The starting design is a nanobody against a DUF503 domain-containing protein from Chloroflexota, possibly represented here by a single domain. Residues are numbered sequentially along each chain, not by an antibody scheme. All structures and binding outcomes here are computed, not measured.

Target: MVVSVCKIEILLYSRSLKEKRRVIKSLLAQIRSRKNVSAAEVGLQDKFDFSIVGLSSVSDNRKVSESIIDQTIRVIENSKFEFEIIKIEREVALGI

Starting nanobody: EVQLVESGGGLVQAGGSLRLSCVASGIDFDNYTQAWYRQPPGNERDWVATIRDDRIYLADSVKGRFTVSRDNAKNTLYLQMNSLEPEDTATYYCWDKKHKIWGQGTLVTVSS

Backbone model:
């Protein structure tokens, strides 16, 4: 079993926590509509202009789990929402 | 042909200042998003600053030392870097979100 994980720090152009949470909710729903990926906001929940989104993908094959993360990152990059990906950290867990 | 060309990099002593420029050709900069990133030697590309409309966003590591501006009449994005530190040594890249293009980069080396 292989698990790929990713943390993505994003800059949003929101001016309030209400506006940010609407954008993040919509982004997470877009990600979650894809197969074999889990997503949540994992940091900076109290900041209205930044967020950290966590992703994970499980597979029997490392190339497949990493490919799912790559595709999800491209979906986020091409999103209609006005934000920037400012940092990506990723890791692969092997051996279970 | 659409391209971004950075300039203004070089060698500077710690505590010094540089101003980087990014000139767009084949397009005009609009009020959409432009940004500066940097890649320290042997490390990943890090976000430095973003300008969108009249709002400026800066990485915590550069707040109070760097600022970003845009001159649409000259089709140029600027990064003003003050109080430079050795940790600021990197290749600096310009990014335009609308066209999804990077510049070639300009090297900044800060010596102690």
């Amino acid at each position: 079993m292989v698990v790929s994980v990713c943390k993505i720090e994003i800059l949003l152009y929101s001016r309030s926590l209400k506006e940010k949470r609407r954008v993040i909710k919509s982004l997470l729903a877009q990600i979650r509509s894809r197969k074999n990926v889990s997503a949540a906001e994992v940091g900076l929940q109290d900041k209205f202009d930044f967020s950290i989104v966590g992703l994970s993908s499980v597979s029997d094959n490392r190339k497949v789990s990493e490919s799912i993360i790559d595709q999800t990152i491209r979906v986020i990059e091409n999103s209609k929402f006005e934000f920037e990906i400012i940092k990506i950290e990723r890791e692969v867990a092997l051996g279970i | 042909e659409v391209q971004l060309v950075e300039s203004g990099g070089g060698l500077v002593q710690a505590g010094g200042s540089l101003r980087l420029s990014c000139v767009a050709s084949g397009i005009d900069f609009d009020n959409y998003t432009q940004a500066w990133y940097r890649q320290p030697p042997g490390n990943e590309r890090d976000w430095v600053a973003t300008i969108r409309d009249d709002r400026i966003y800066l990485a915590d590591s550069v707040k109070g030392r760097f600022t970003v501006s845009r001159d649409n009449a000259k089709n140029t994005l600027y990064l003003q870097m003050n109080s430079l530190e050795p940790e600021d040594t990197a290749t600096y890249y310009c990014w335009d979100k609308k066209h999804k293009i990077w510049g070639q980069g300009t090297l900044v080396t800060v010596s102690s």

The nanobody sits against target strands and their neighboring loops. In its framework, Y37 hydrogen-bonds to the backbone of target I85, and W47 covers L11, F50 and I86. CDR1 lays Y32 against target E82 and T33 against E84. CDR2 meets target L11, Y13, R15 and E82, while CDR3 reaches F83 and E84. Each candidate is compared with the template, the best design up to that point.

## Candidate 1

The substitutions are R55K, Y57R and K97R. Binder R55 lies against the like-charged target R15, and Y57 rests on L11 and Y13. K97 forms a salt bridge with target E84 and a hydrogen bond to the F83 backbone.

The candidate ranks far lower and cannot be placed reliably. Trading an aromatic ring for a positive charge beside the hydrophobic L11 is one plausible cause.

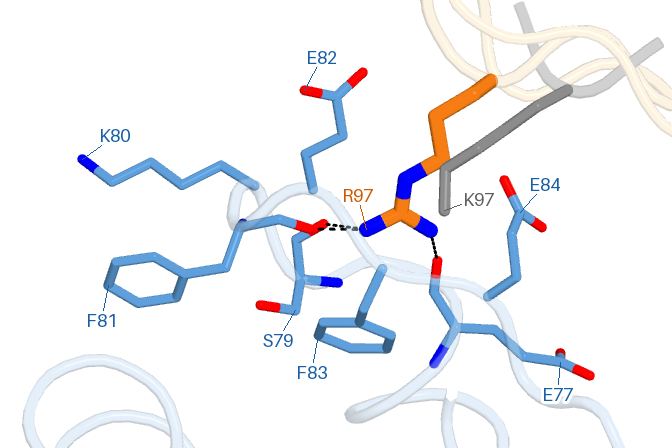
K97R near target E82, F83 and E84, with the old side chain gray, the new one orange and target residues blue. Throughout, dashed lines are the polar contacts of just the one model drawn; the text follows the consensus of the predictions, so the two can differ.

## Candidate 2

R52T and Y57L both alter CDR2. R52 leans on target Y13 and pairs with the charge of E82, while Y57 covers L11 and Y13.

The pair ranks far worse, with no dependable binding position. Both replacements are smaller and may leave the surface around Y13 poorly covered.

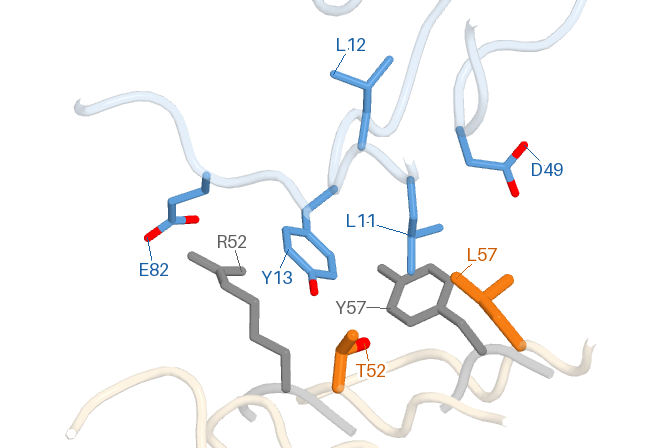
R52T and Y57L beside target L11, Y13 and E82.

## Candidate 3

T33D and K97N change two neighbors of target E84. T33 rests against it, and K97 makes both that salt bridge and the bond to the F83 backbone.

This candidate ranks higher and becomes the template. D33 touches and hydrogen-bonds to target Y13, while N97 keeps the F83 bond and still touches E84. Binder T50 gains a hydrogen bond to E84, and Y57 moves from target Y13 to F50. The salt bridge at position 97 thus appears dispensable, perhaps offset by the new hydrogen bonds.

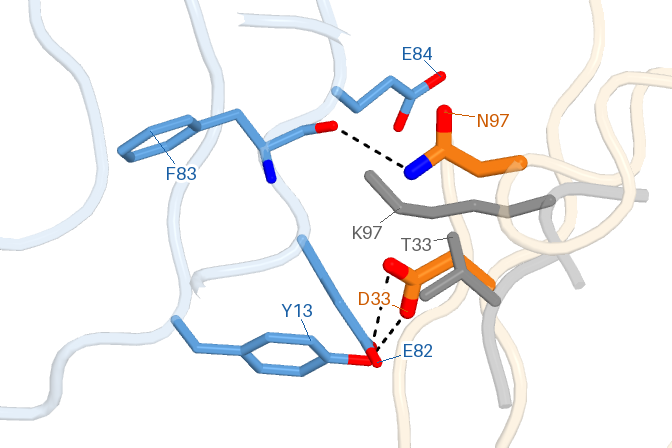
T33D and K97N among target Y13, F83 and E84.

## Candidate 4

Next come N31M and K100V. Binder N31 has no lasting contact with the target, and K100 only grazes E77 and F83.

The result ranks far lower, and its placement is uncertain. Such sparse contacts do not explain the drop.

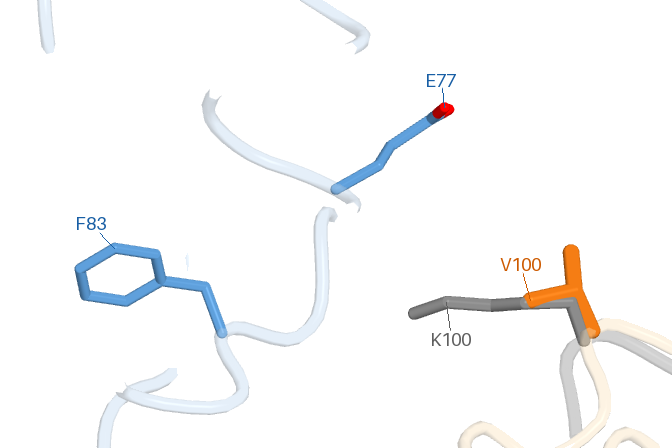
K100V near target E77 and F83, overlaid on the template's pose.

## Candidate 5

Y57L is paired with N97W. Y57 now lies against target L11, D49 and F50, and N97 bonds to the F83 backbone beside E84.

Against the template, this ranks far worse, and no trustworthy pose emerges. Tryptophan may crowd a polar spot, while leucine offers less surface than tyrosine.

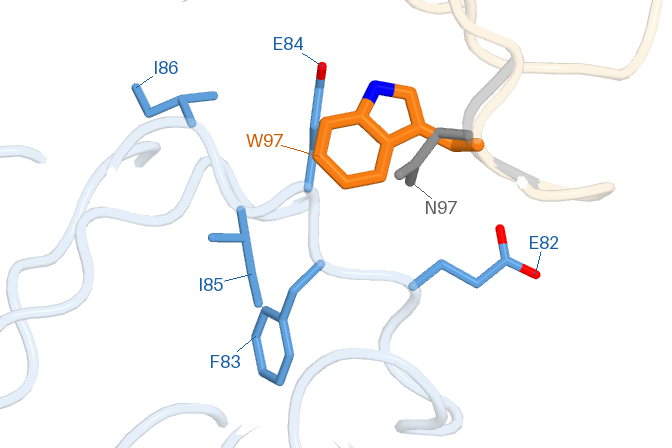
N97W near target F83 and E84, overlaid on the template's pose.

## Candidate 6

This candidate carries R52M and Y57H. In the template, R52 touches target Y13 and hydrogen-bonds to the E82 backbone, and Y57 spans L11, D49 and F50.

It ranks far lower, without a clear binding position. Methionine cannot reproduce arginine's hydrogen bond, and histidine may cover the hydrophobic residues less well.

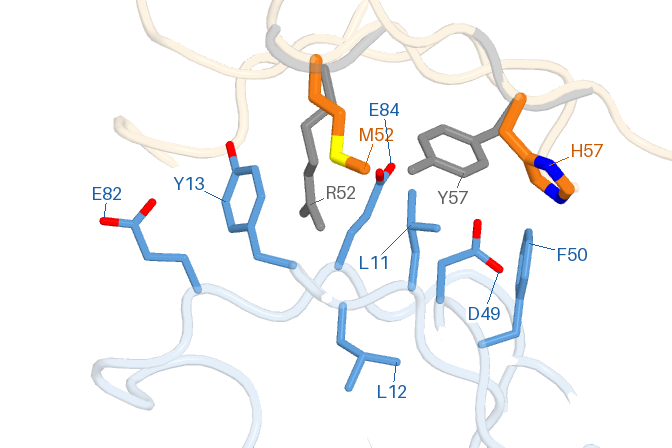
R52M and Y57H near target L11, Y13, F50 and E82, overlaid on the template's pose.

## Candidate 7

D33L, R52A and D53W all border target Y13. D33 hydrogen-bonds to it, R52 rests on it while bonding to the E82 backbone, and D53 brushes it and R15.

Together they rank far worse. L33 turns to target E84, and A52 and W53 both touch Y13. Binder Y37 gains contact with E84 as N97 loses it. The hydrogen bonds from positions 33 and 52 are gone, and alanine probably offers too little surface to compensate.

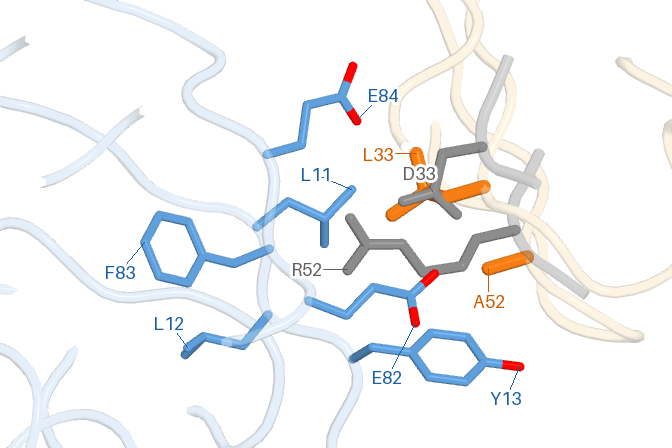
D33L and R52A near target Y13, E82 and E84.

## Candidate 8

R52P and N97G replace residues that hydrogen-bond to the target backbone, at E82 and F83 respectively.

The ranking is far lower and the pose unresolved. Besides removing polar side chains, proline restricts the binder's backbone and glycine loosens it, which may reshape both loops.

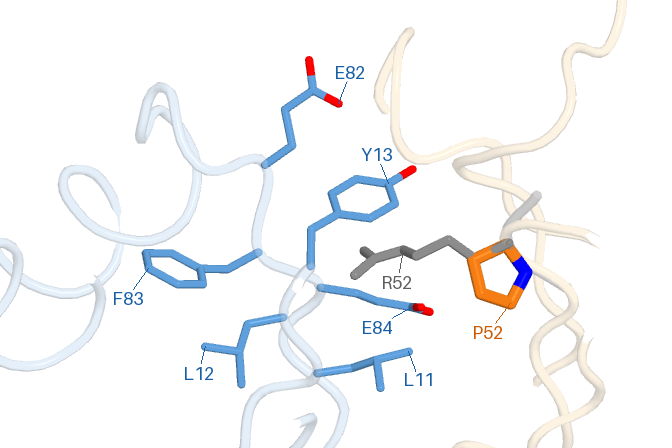
R52P near target Y13 and E82, overlaid on the template's pose.

## Candidate 9

Here the substitutions are R52L, R55M and N97I. R52 and N97 hold the target backbone at E82 and F83. R55, though close to target R15, forms a salt bridge with D49.

This combination ranks far worse and finds no reliable seat. Any relief of repulsion from R15 is probably outweighed by the loss of polar partners for the target.

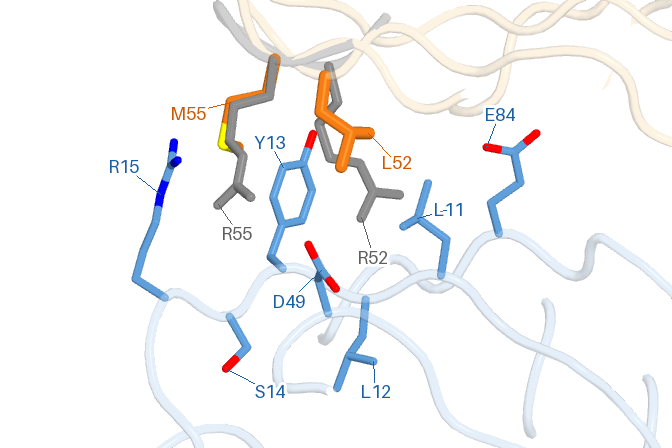
R52L and R55M near target Y13, R15 and D49, overlaid on the template's pose.

## Candidate 10

R52M returns with Y57F and K100R. R52 contacts target Y13 and E82, Y57 covers L11, D49 and F50, and K100 lightly touches E77 and F83.

The candidate ranks far lower, with doubtful placement. Methionine at 52 is a suspect, as in candidate 6, but both candidates also replace Y57.

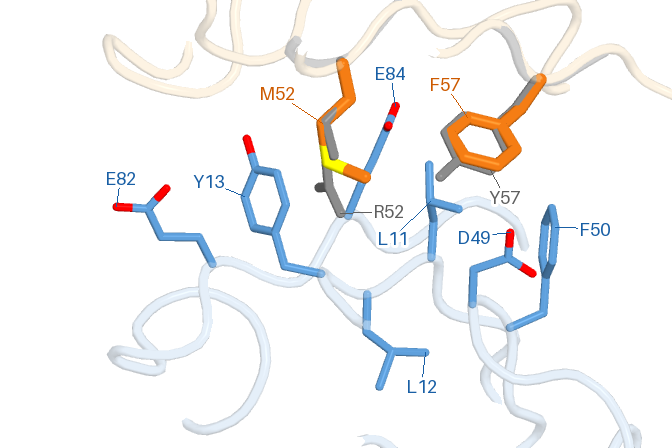
R52M and Y57F near target L11, Y13, D49 and E82, overlaid on the template's pose.

## Candidate 11

D33M, R55K and Y57F are combined. D33 bonds to target Y13, R55 sits by R15 and pairs with D49, and Y57 lies along L11, D49 and F50.

The trio ranks far worse, and its position cannot be settled. Two substitutions are conservative, yet a shorter charged side chain and a missing hydroxyl could matter near D49, as could the change beside Y13.

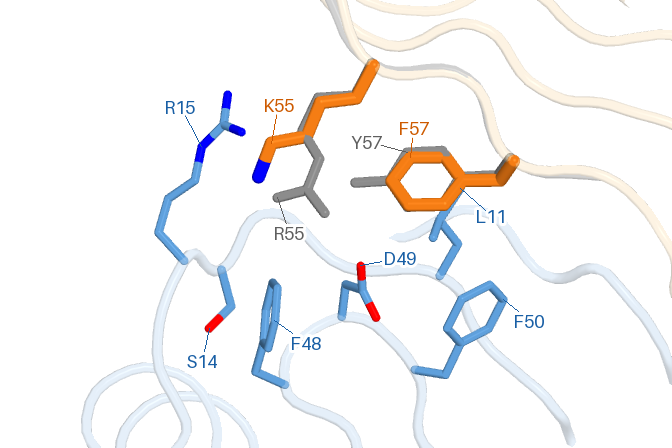
R55K and Y57F near target R15, D49 and F50, overlaid on the template's pose.

## Candidate 12

W95R and N97K alter CDR3. W95 just reaches target E84, while N97 touches it and bonds to the F83 backbone.

They rank far lower, leaving no credible pose. The starting design accommodates K97, so suspicion falls on losing W95, which may support the binder's own structure, or on lysine's fit alongside D33.

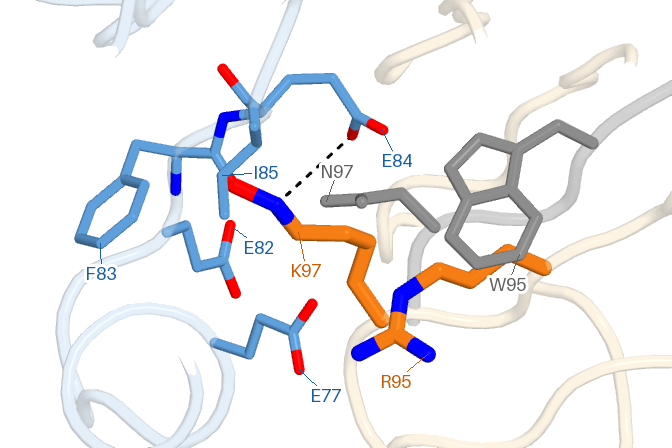
W95R and N97K near target E82, F83 and E84.

## Candidate 13

N31F accompanies T50Y. N31 makes no persistent target contact, whereas T50 fits between target L11 and E84 and hydrogen-bonds to the latter.

This design ranks far worse and is not placed with confidence. Tyrosine may be too large for the space that threonine fills.

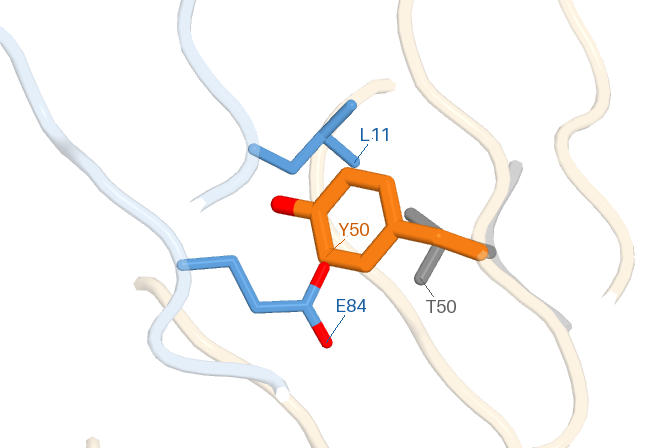
T50Y near target L11 and E84, overlaid on the template's pose.

## Candidate 14

D33E and T50L replace hydrogen-bonding partners of target Y13 and E84, respectively. T50 also touches L11.

A far lower ranking follows, with no convincing pose. Leucine lacks a hydroxyl to offer E84, and the longer glutamate may bring its charge too near the target's acidic residues.

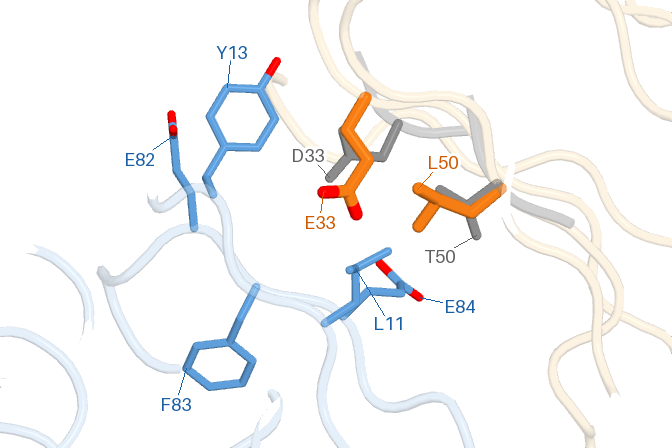
D33E and T50L near target L11, Y13 and E84.

## Candidate 15

D33L now comes with R52W. Both old residues touch target Y13, with D33 hydrogen-bonding to it and R52 to the E82 backbone.

The pair ranks better and is the new template. L33 rests on target E84, and W52 spreads across L11, L12, Y13 and E82. Binder D53 and R55 settle against Y13, and R55 bonds to the S14 backbone. Candidate 7 also has L33, so the contrast points to positions 52 and 53. The broad tryptophan ring at 52 probably fills this surface well enough to offset the lost bonds.

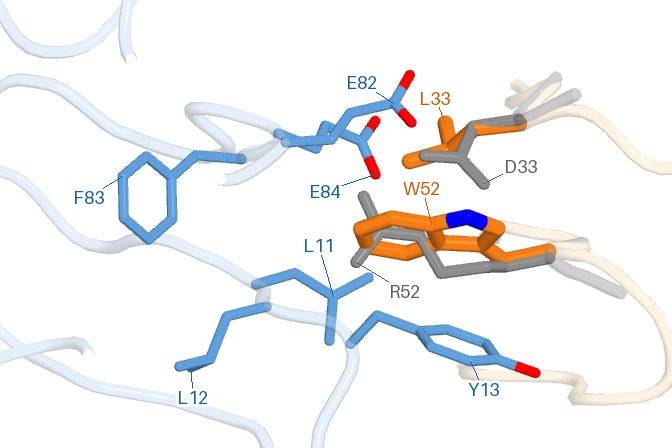
D33L and R52W among target L11, L12, Y13, E82 and E84.

## Candidate 16

The substitutions are L33P and I56T. L33 lies against target E84, and I56 has no regular target contact.

The candidate ranks lower, and the binder shifts. P33 and T50 meet target Y13 and W52 reaches S14 and R15, while T56 stays clear. Binder Y37 loses its bond to the I85 backbone, T50 its bond to E84, and W47 its contact with F50. Proline may distort CDR1 and pull the binder off these anchors.

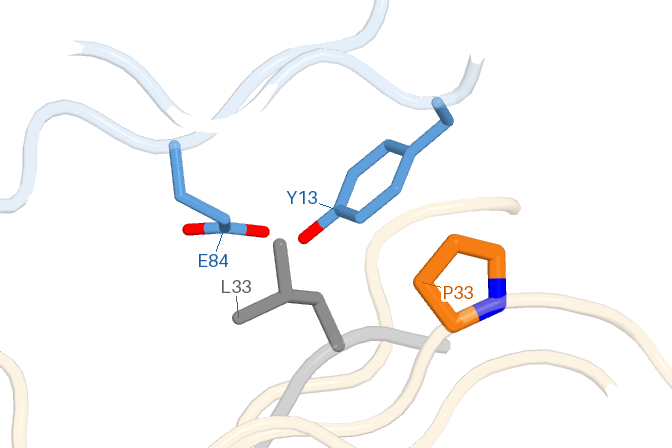
L33P near target Y13 and E84.

## Candidate 17

D30G, Y32K and D53G are made together. In this template, D30 and Y32 have no sustained target contact, while D53 touches and hydrogen-bonds to target Y13.

This candidate ranks higher, and its substitutions are kept. None of the new residues holds a steady contact, but binder Y57 gains a hydrogen bond to target D49. The contacts explain little, although a less negative binder may suit this acidic site.

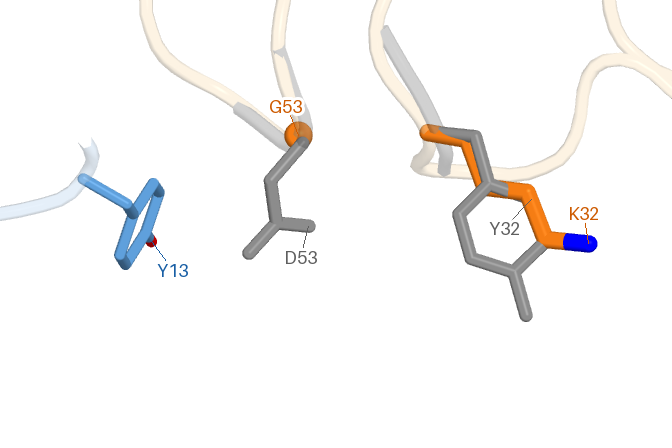
Y32K and D53G, shown with target Y13.

## The resulting design

Candidate 17 is the best overall. It carries D30G, Y32K, T33L, R52W, D53G and K97N, ranks far better than the start, and has a confidently predicted interface.

Final nanobody: EVQLVESGGGLVQAGGSLRLSCVASGIDFGNKLQAWYRQPPGNERDWVATIWGDRIYLADSVKGRFTVSRDNAKNTLYLQMNSLEPEDTATYYCWDNKHKIWGQGTLVTVSS

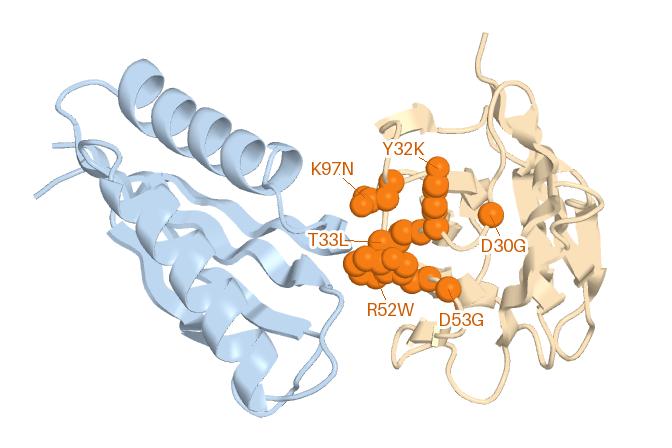
The final complex, with the target pale blue, the binder pale orange and side chains that differ from the start as orange spheres.

## What this target wants

Every candidate changes several residues, so individual preferences remain inferences.

The predictions favor aromatic cover for the target's hydrophobic surface. Binder W52 spans L11, L12, Y13 and E82, W47 covers F50 and I86, and Y57 rests on L11 and F50 while bonding to D49.

Along target residues 82 to 85, they favor neutral hydrogen-bonding side chains. Binder Y37 bonds to E84 and the I85 backbone, the compact T50 to E84, and N97 to E82 and the F83 backbone. Leucine at 33 fits against E84 when paired with W52. R55 touches target Y13 and bonds to the S14 backbone despite the nearby R15, and binder positions 30 and 53 need no acidic side chain.

The predictions argue against small or aliphatic residues at 52, larger ones at 50, proline at 33 or 52, and replacing Y57. At 97, glycine, hydrophobic residues and arginine appear only in candidates that rank far lower. Even lightly engaged positions such as 31, 95 and 100 should not be assumed free to change.